Researcher: The target is a bacterial protein listed as "Response regulatory domain-containing protein", and the binder is a nanobody.
Target sequence: MPGKILVVDDDPDILDAISMILESQGYTVATARDGIEGLATLKAENPDLMILDLMMPKMDGFAVCKELQDPRWAKYKDIPILILTSVREEASRRRYELETGLELDVDDYVEKPMSPDVLLERVGILIKKRKH
Starting nanobody sequence: QVQLVESGGGLVQAGGSLRLSCAASGRTDDNVGMGWFRQAPGKEREFVAAINLYLDSTYYADSVKGRFTISRDNAKNTVYLQMNSLKPEDTAVYYCAALSKISWFFSESDVAYWGQGTQVTVSS
All structures and binding outcomes discussed here are computed from predicted interfaces; none has been measured. Take the first variant, built on the starting design: Val32→Gly + Ser57→Asn + Tyr59→Arg, one change in CDR1 and two in or beside CDR2. How does it fare?

Modeller: It underperforms in silico by a wide margin, so the starting design remains the current lead. There, binder Val32 rests against target Ile36 and Lys58, Ser57 hydrogen-bonds with target Glu67 and Arg72, and Tyr59 makes only slight contact with target Met59 and Glu67. With all three changed, the model finds no placement it trusts. Glycine has no side chain to replace valine's greasy contact, which may contribute, but the three substitutions can't be separated.

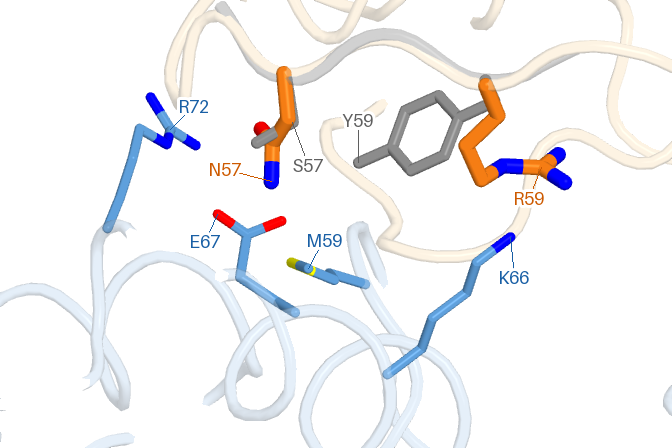
Ser57→Asn and Tyr59→Arg laid onto the earlier design's pose, with the old side chains gray, the new ones orange, and target Met59, Lys66, Glu67 and Arg72 blue. Only one of the repeated predictions is pictured each time, with dashes for its possible hydrogen bonds; the discussion ignores those that don't recur across predictions.

Researcher: Next is a single substitution in CDR3, Trp104→Leu. What happens?

Modeller: A large predicted gain: this variant becomes the current lead, and Leu104 is carried forward. Trp104 lies against target Phe62, Lys66, Tyr96, Glu99 and Thr100. Leu104 keeps all of those neighbors and adds target Ala63. A plausible reason is size: leucine is still greasy but more compact, so it may suit this patch better than the bulky tryptophan.

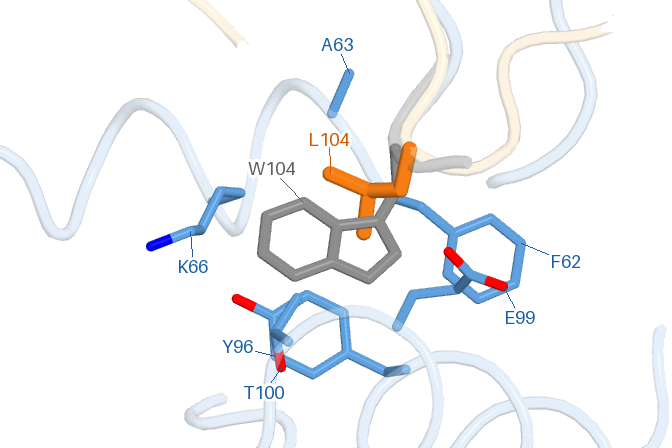
Trp104→Leu beside target Phe62, Ala63, Lys66, Tyr96, Glu99 and Thr100.

Researcher: With Leu104 in place, consider Ser57→His + Ser100→Tyr, in CDR2 and CDR3. Does the pair help?

Modeller: No, it brings a large predicted loss, and both serines stay. His57 still hydrogen-bonds with target Glu67, but it only packs against target Arg72, where Ser57 has a hydrogen bond. Tyr100 grazes target Lys58 much as Ser100 does. Elsewhere, binder Tyr59 gains a hydrogen bond to target Glu67, while Leu55 loses target Met59 and Leu104 loses target Ala63. The larger histidine may disturb a spot that suits a small residue, though the pairing leaves that uncertain.

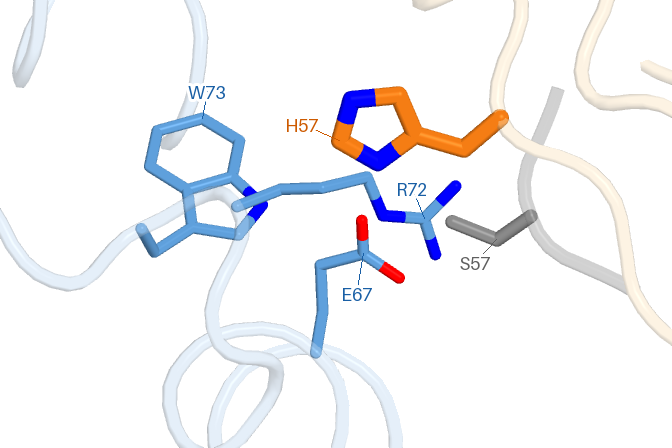
Ser57→His near target Glu67, Arg72 and Trp73.

Researcher: Then test position 57 alone, with a positive charge: Ser57→Lys.

Modeller: That also underperforms the current lead heavily in silico, so Ser57 is retained. Lys57 forms salt bridges with target Glu67 and Asp70 but gives up the hydrogen bond to target Arg72. Binder Lys101 gains a salt bridge with target Asp60, while Ile102 loses its backbone hydrogen bond to that same residue. Placing a positive side chain near the positively charged Arg72 is a likely drawback, and the new salt bridges evidently don't make up for it in the prediction.

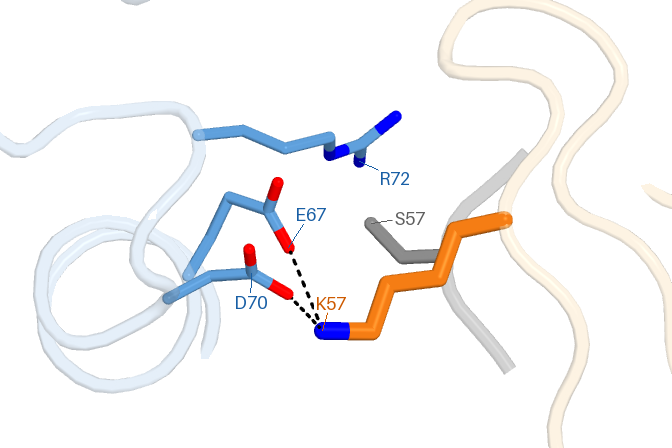
Ser57→Lys near target Glu67, Asp70 and Arg72.

Researcher: Back to CDR3, with three substitutions together: Lys101→Ser + Ile102→Phe + Leu104→Phe.

Modeller: A large predicted loss, and none of the three is kept. In the current lead, Lys101 packs against target Lys58 and Asp60. Ile102 pairs backbone to backbone with the same two residues and sits on target Met59, while Leu104 fills its greasy patch. In the variant, the model can't place the interface reliably. Two bulky aromatic rings may crowd this stretch, but no single change can be blamed.

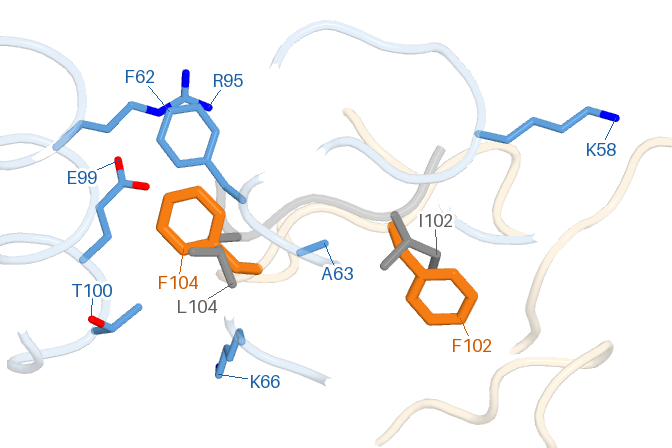
Ile102→Phe and Leu104→Phe near target Lys58, Phe62, Ala63, Lys66, Arg95, Glu99 and Thr100.

Researcher: What about smaller side chains in the same loop, Ile102→Ser + Phe105→Leu?

Modeller: This variant falls far behind in silico, so Ile102 and Phe105 remain. Ser102 still touches target Met59 and keeps the backbone hydrogen bond with target Lys58, but loses the one with Asp60. Phe105 packs against target Phe62, Arg95 and Glu99; Leu105 keeps only Glu99. Binder Val32, Lys101 and Leu104 each lose a contact too, outweighing in the prediction a new Leu55 contact with target Leu39 and a Tyr59 hydrogen bond to target Glu67. Serine's lack of greasy surface may matter, but the pair doesn't isolate it.

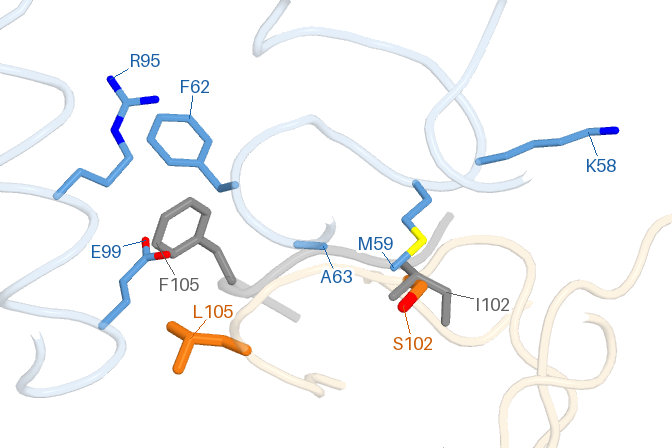
Ile102→Ser and Phe105→Leu near target Lys58, Met59, Phe62, Ala63, Arg95 and Glu99.

Researcher: Now Leu104→Tyr + Phe105→Met, which puts an aromatic ring back at 104.

Modeller: There is a plain predicted loss, though not among the largest, and the current lead is unchanged. Tyr104 gains packing and a hydrogen bond with target Arg95, but leaves target Ala63 and Lys66. Met105, like leucine there, touches only target Glu99. The bulkier, more polar tyrosine may fit the greasy patch less well than leucine, with the caveat that position 105 changes as well.

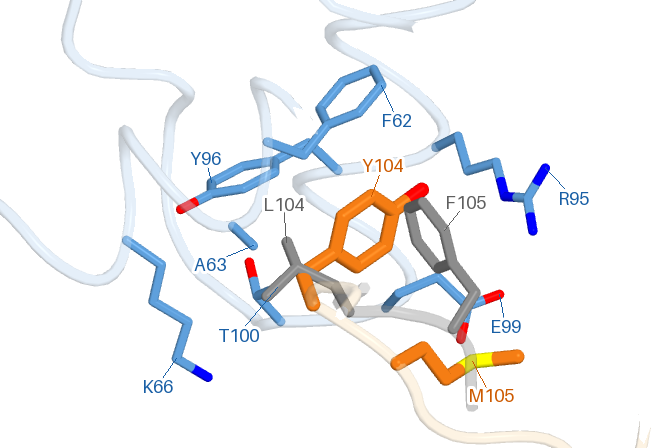
Leu104→Tyr and Phe105→Met near target Phe62, Ala63, Lys66, Arg95, Tyr96, Glu99 and Thr100.

Researcher: Try tryptophan in two loops: Leu55→Trp in CDR2 + Ser103→Trp in CDR3.

Modeller: The variant underperforms by a large margin in silico; Leu55 and Ser103 stay. Leu55 packs against target Met59 and Glu67, and its backbone hydrogen-bonds to target Arg72. Ser103 merely brushes target Asp60 and Ala63. After the substitutions the predicted binding pose is no longer dependable. Two large side chains may be too much for the space available, but which one does the harm is unknown.

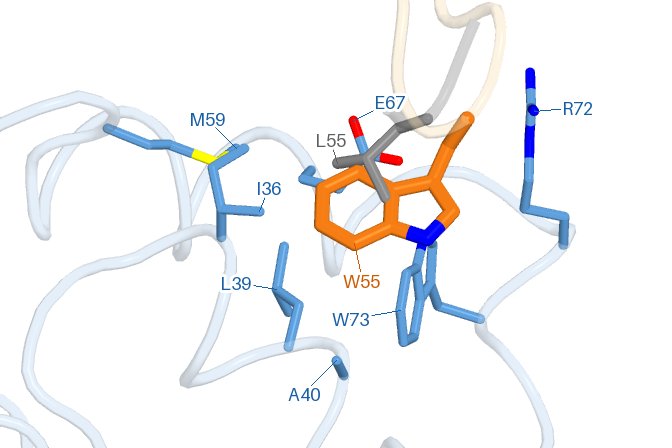
Leu55→Trp near target Ile36, Leu39, Ala40, Met59, Glu67, Arg72 and Trp73.

Researcher: Another CDR3 triple: Lys101→Leu + Ser103→Lys + Phe105→Leu.

Modeller: This one outperforms the current lead in silico, a clear predicted gain, and all three substitutions are carried forward. Leu101 still packs against target Lys58, gives up Asp60, and picks up target Pro57 and Met59. Lys103 touches target Asp60 and Ala63 as lightly as Ser103 does, and Leu105 keeps only the Glu99 contact. Leucine's greasy match to Pro57 and Met59 is a reasonable explanation, but the three changes share the credit.

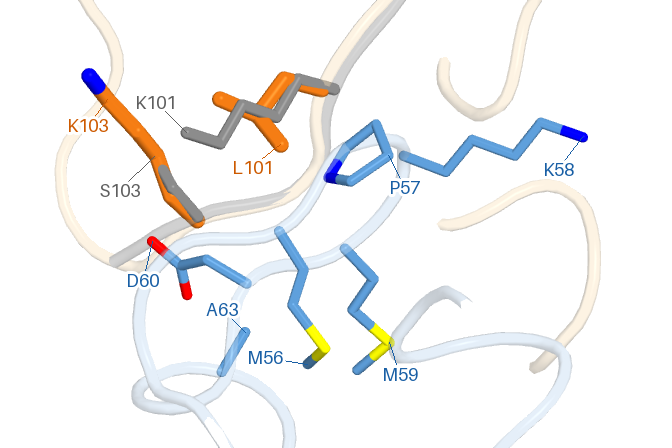
Lys101→Leu and Ser103→Lys near target Met56, Pro57, Lys58, Met59, Asp60 and Ala63.

Researcher: From this new lead, take Asn52→Pro + Tyr54→Phe in CDR2, + Lys103→Tyr in CDR3.

Modeller: A large predicted loss, so Asn52, Tyr54 and Lys103 are kept. In the current lead, Tyr54 packs against target Ile36, Asn52 lightly touches target Ile36 and Met59, and Lys103 skims Asp60 and Ala63. The variant has no trustworthy predicted pose. Proline's rigidity could reshape CDR2, though the other two substitutions may be equally responsible.

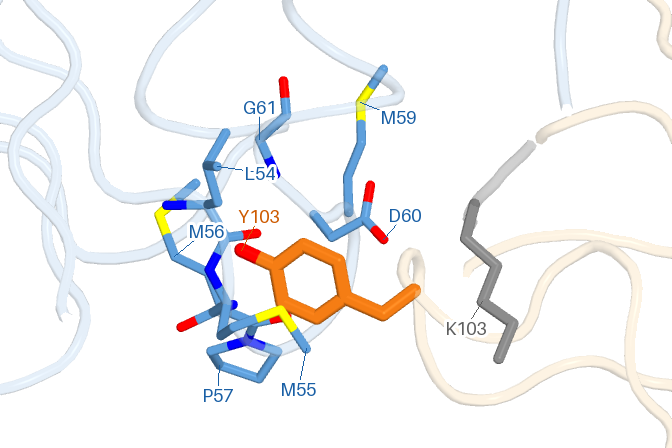
Lys103→Tyr laid onto the earlier design's pose, near target Leu54, Met55, Met56, Pro57, Met59, Asp60 and Gly61.

Researcher: Two CDR3 positions at the margin of the interface: Ser100→Glu + Phe106→Pro.

Modeller: A plain predicted gain, making this the current lead with Glu100 and Pro106 carried forward. The contacts don't explain it. Position 100 only grazes target Lys58 before and after, and position 106 has no lasting target contact in either design. The benefit can't be assigned to one substitution.

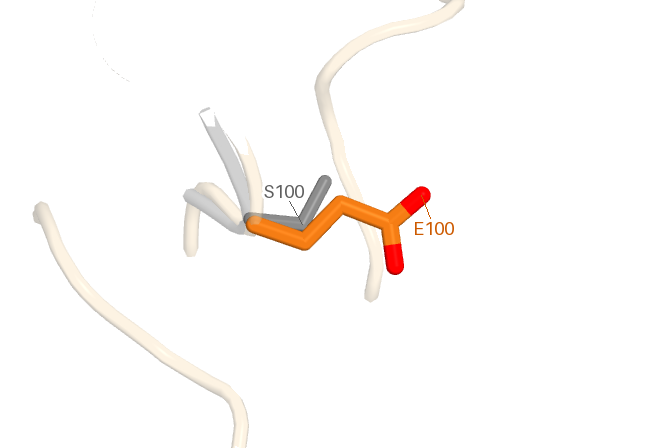
Ser100→Glu, with no target residue close enough to be drawn.

Researcher: Then Glu100→Thr + Ile102→Phe + Lys103→Ser, still in CDR3.

Modeller: It underperforms heavily in silico, and the current lead holds. Yet the contacts look largely sound. Phe102 keeps both backbone hydrogen bonds, to target Lys58 and Asp60, and its packing on Met59. Ser103 hydrogen-bonds with target Asp60 and Arg95, where Lys103 packs on Asp60 and sits near the like-charged Arg95. Thr100 still just grazes Lys58, and Leu104 gains target Thr100. Nothing in this list accounts for the drop.

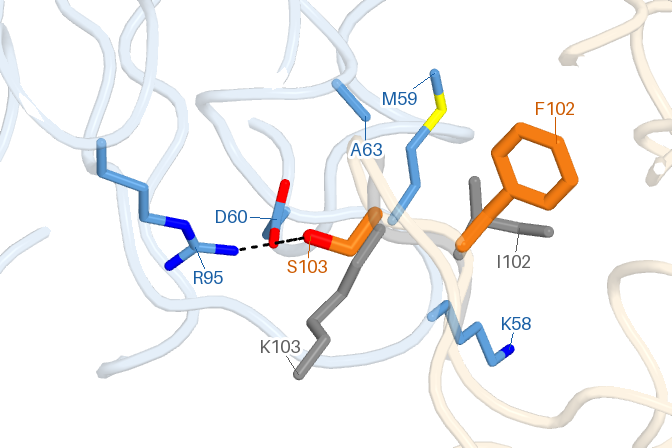
Ile102→Phe and Lys103→Ser near target Lys58, Met59, Asp60, Ala63 and Arg95.

Researcher: Consider Leu104→His + Leu105→Ile.

Modeller: Another large predicted loss; both leucines stay. Leu104 packs against target Phe62, Ala63, Lys66, Tyr96 and Glu99, and Leu105 against Glu99. With both replaced, the model has no firm binding pose. Histidine's polarity is a likely handicap in the greasy part of this patch, although the isoleucine may also contribute.

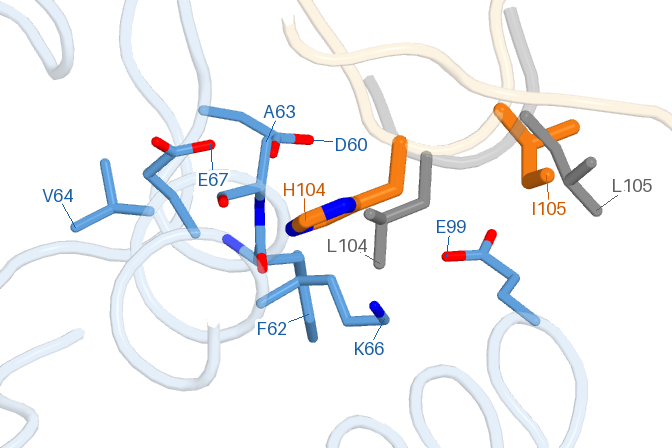
Leu104→His and Leu105→Ile laid onto the earlier design's pose, near target Asp60, Phe62, Ala63, Val64, Lys66, Glu67 and Glu99.

Researcher: Now a single substitution, Leu101→Gln.

Modeller: A plain predicted loss, so Leu101 remains. The Gln101 side chain hydrogen-bonds to the backbone of target Met56 and still packs against Lys58, but loses target Pro57 and Met59. Lys103 also moves out of the close range of Arg95. The lost greasy contact probably costs more than the new hydrogen bond returns.

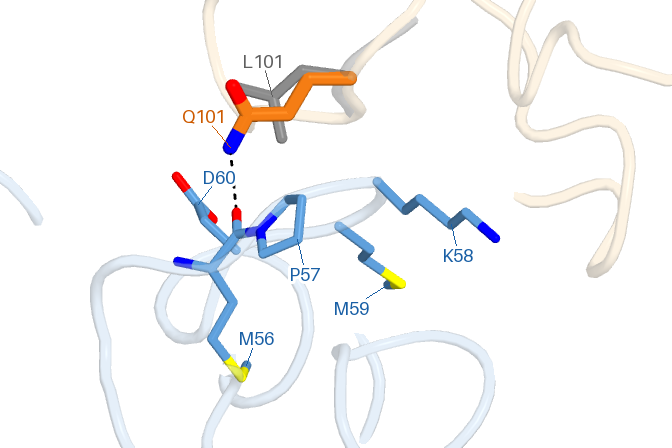
Leu101→Gln near target Met56, Pro57, Lys58, Met59 and Asp60.

Researcher: And a charge at position 104 by itself, Leu104→Glu?

Modeller: The predicted loss is large, and Leu104 is kept. Glu104 still reaches target Lys66 and Glu99 and adds Thr100, but loses Phe62, Ala63 and Tyr96. A negative charge suits Lys66, yet it is poorly matched to the greasy neighbors and to the like-charged Glu99, which likely explains the result.

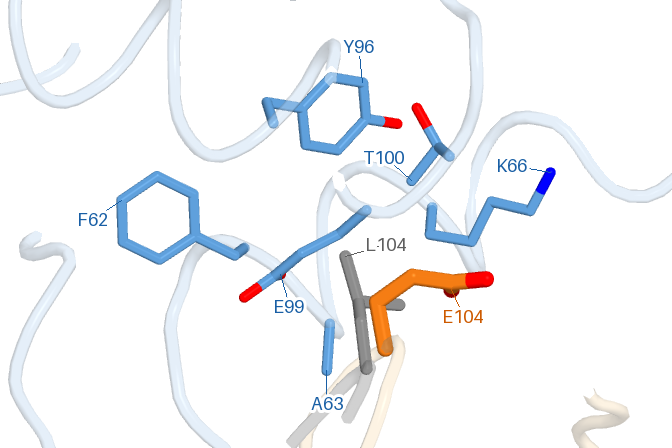
Leu104→Glu near target Phe62, Ala63, Lys66, Tyr96, Glu99 and Thr100.

Researcher: Which design leads overall, then?

Modeller: The one carrying Ser100→Glu, Lys101→Leu, Ser103→Lys, Trp104→Leu, Phe105→Leu and Phe106→Pro. It outperforms the starting design by a large predicted margin, with a confident modelled interface.
Final nanobody sequence: QVQLVESGGGLVQAGGSLRLSCAASGRTDDNVGMGWFRQAPGKEREFVAAINLYLDSTYYADSVKGRFTISRDNAKNTVYLQMNSLKPEDTAVYYCAALELIKLLPSESDVAYWGQGTQVTVSS

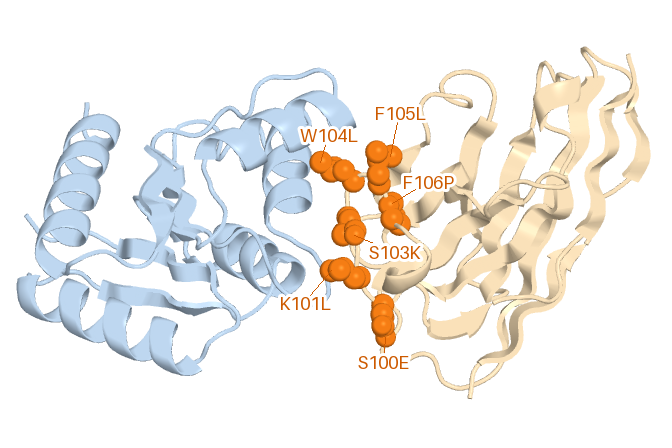
The whole final complex, with the target pale blue, the binder pale orange, and the side chains that differ from the start shown as orange spheres.

Researcher: What does this target want from a binder?

Modeller: The predictions favor a compact, greasy side chain at binder position 104, facing target Phe62, Ala63 and Tyr96. Leucine beats tryptophan and glutamate in single substitutions; phenylalanine, tyrosine and histidine also lose, but alongside other changes. At 101, leucine suits target Pro57 and Met59, and is favored over glutamine when tested alone.

At 57, the small, polar serine is favored for its hydrogen bonds with target Glu67 and Arg72. Lysine loses on its own, while asparagine and histidine lose in combinations. Keeping Ile102 also looks prudent, since every variant that replaces it loses, always with other changes present. The same caution covers Val32, Tyr54 and Leu55, each replaced only once and in company.

Leu105, Lys103, Glu100 and Pro106 arrive in winning combinations, so their separate value is unresolved. What the predictions advise against most clearly is charge or excess bulk at 104, a positive charge at 57, and trading greasy contact at 101 for a polar group. A new hydrogen bond or salt bridge is no guarantee of a better predicted binder.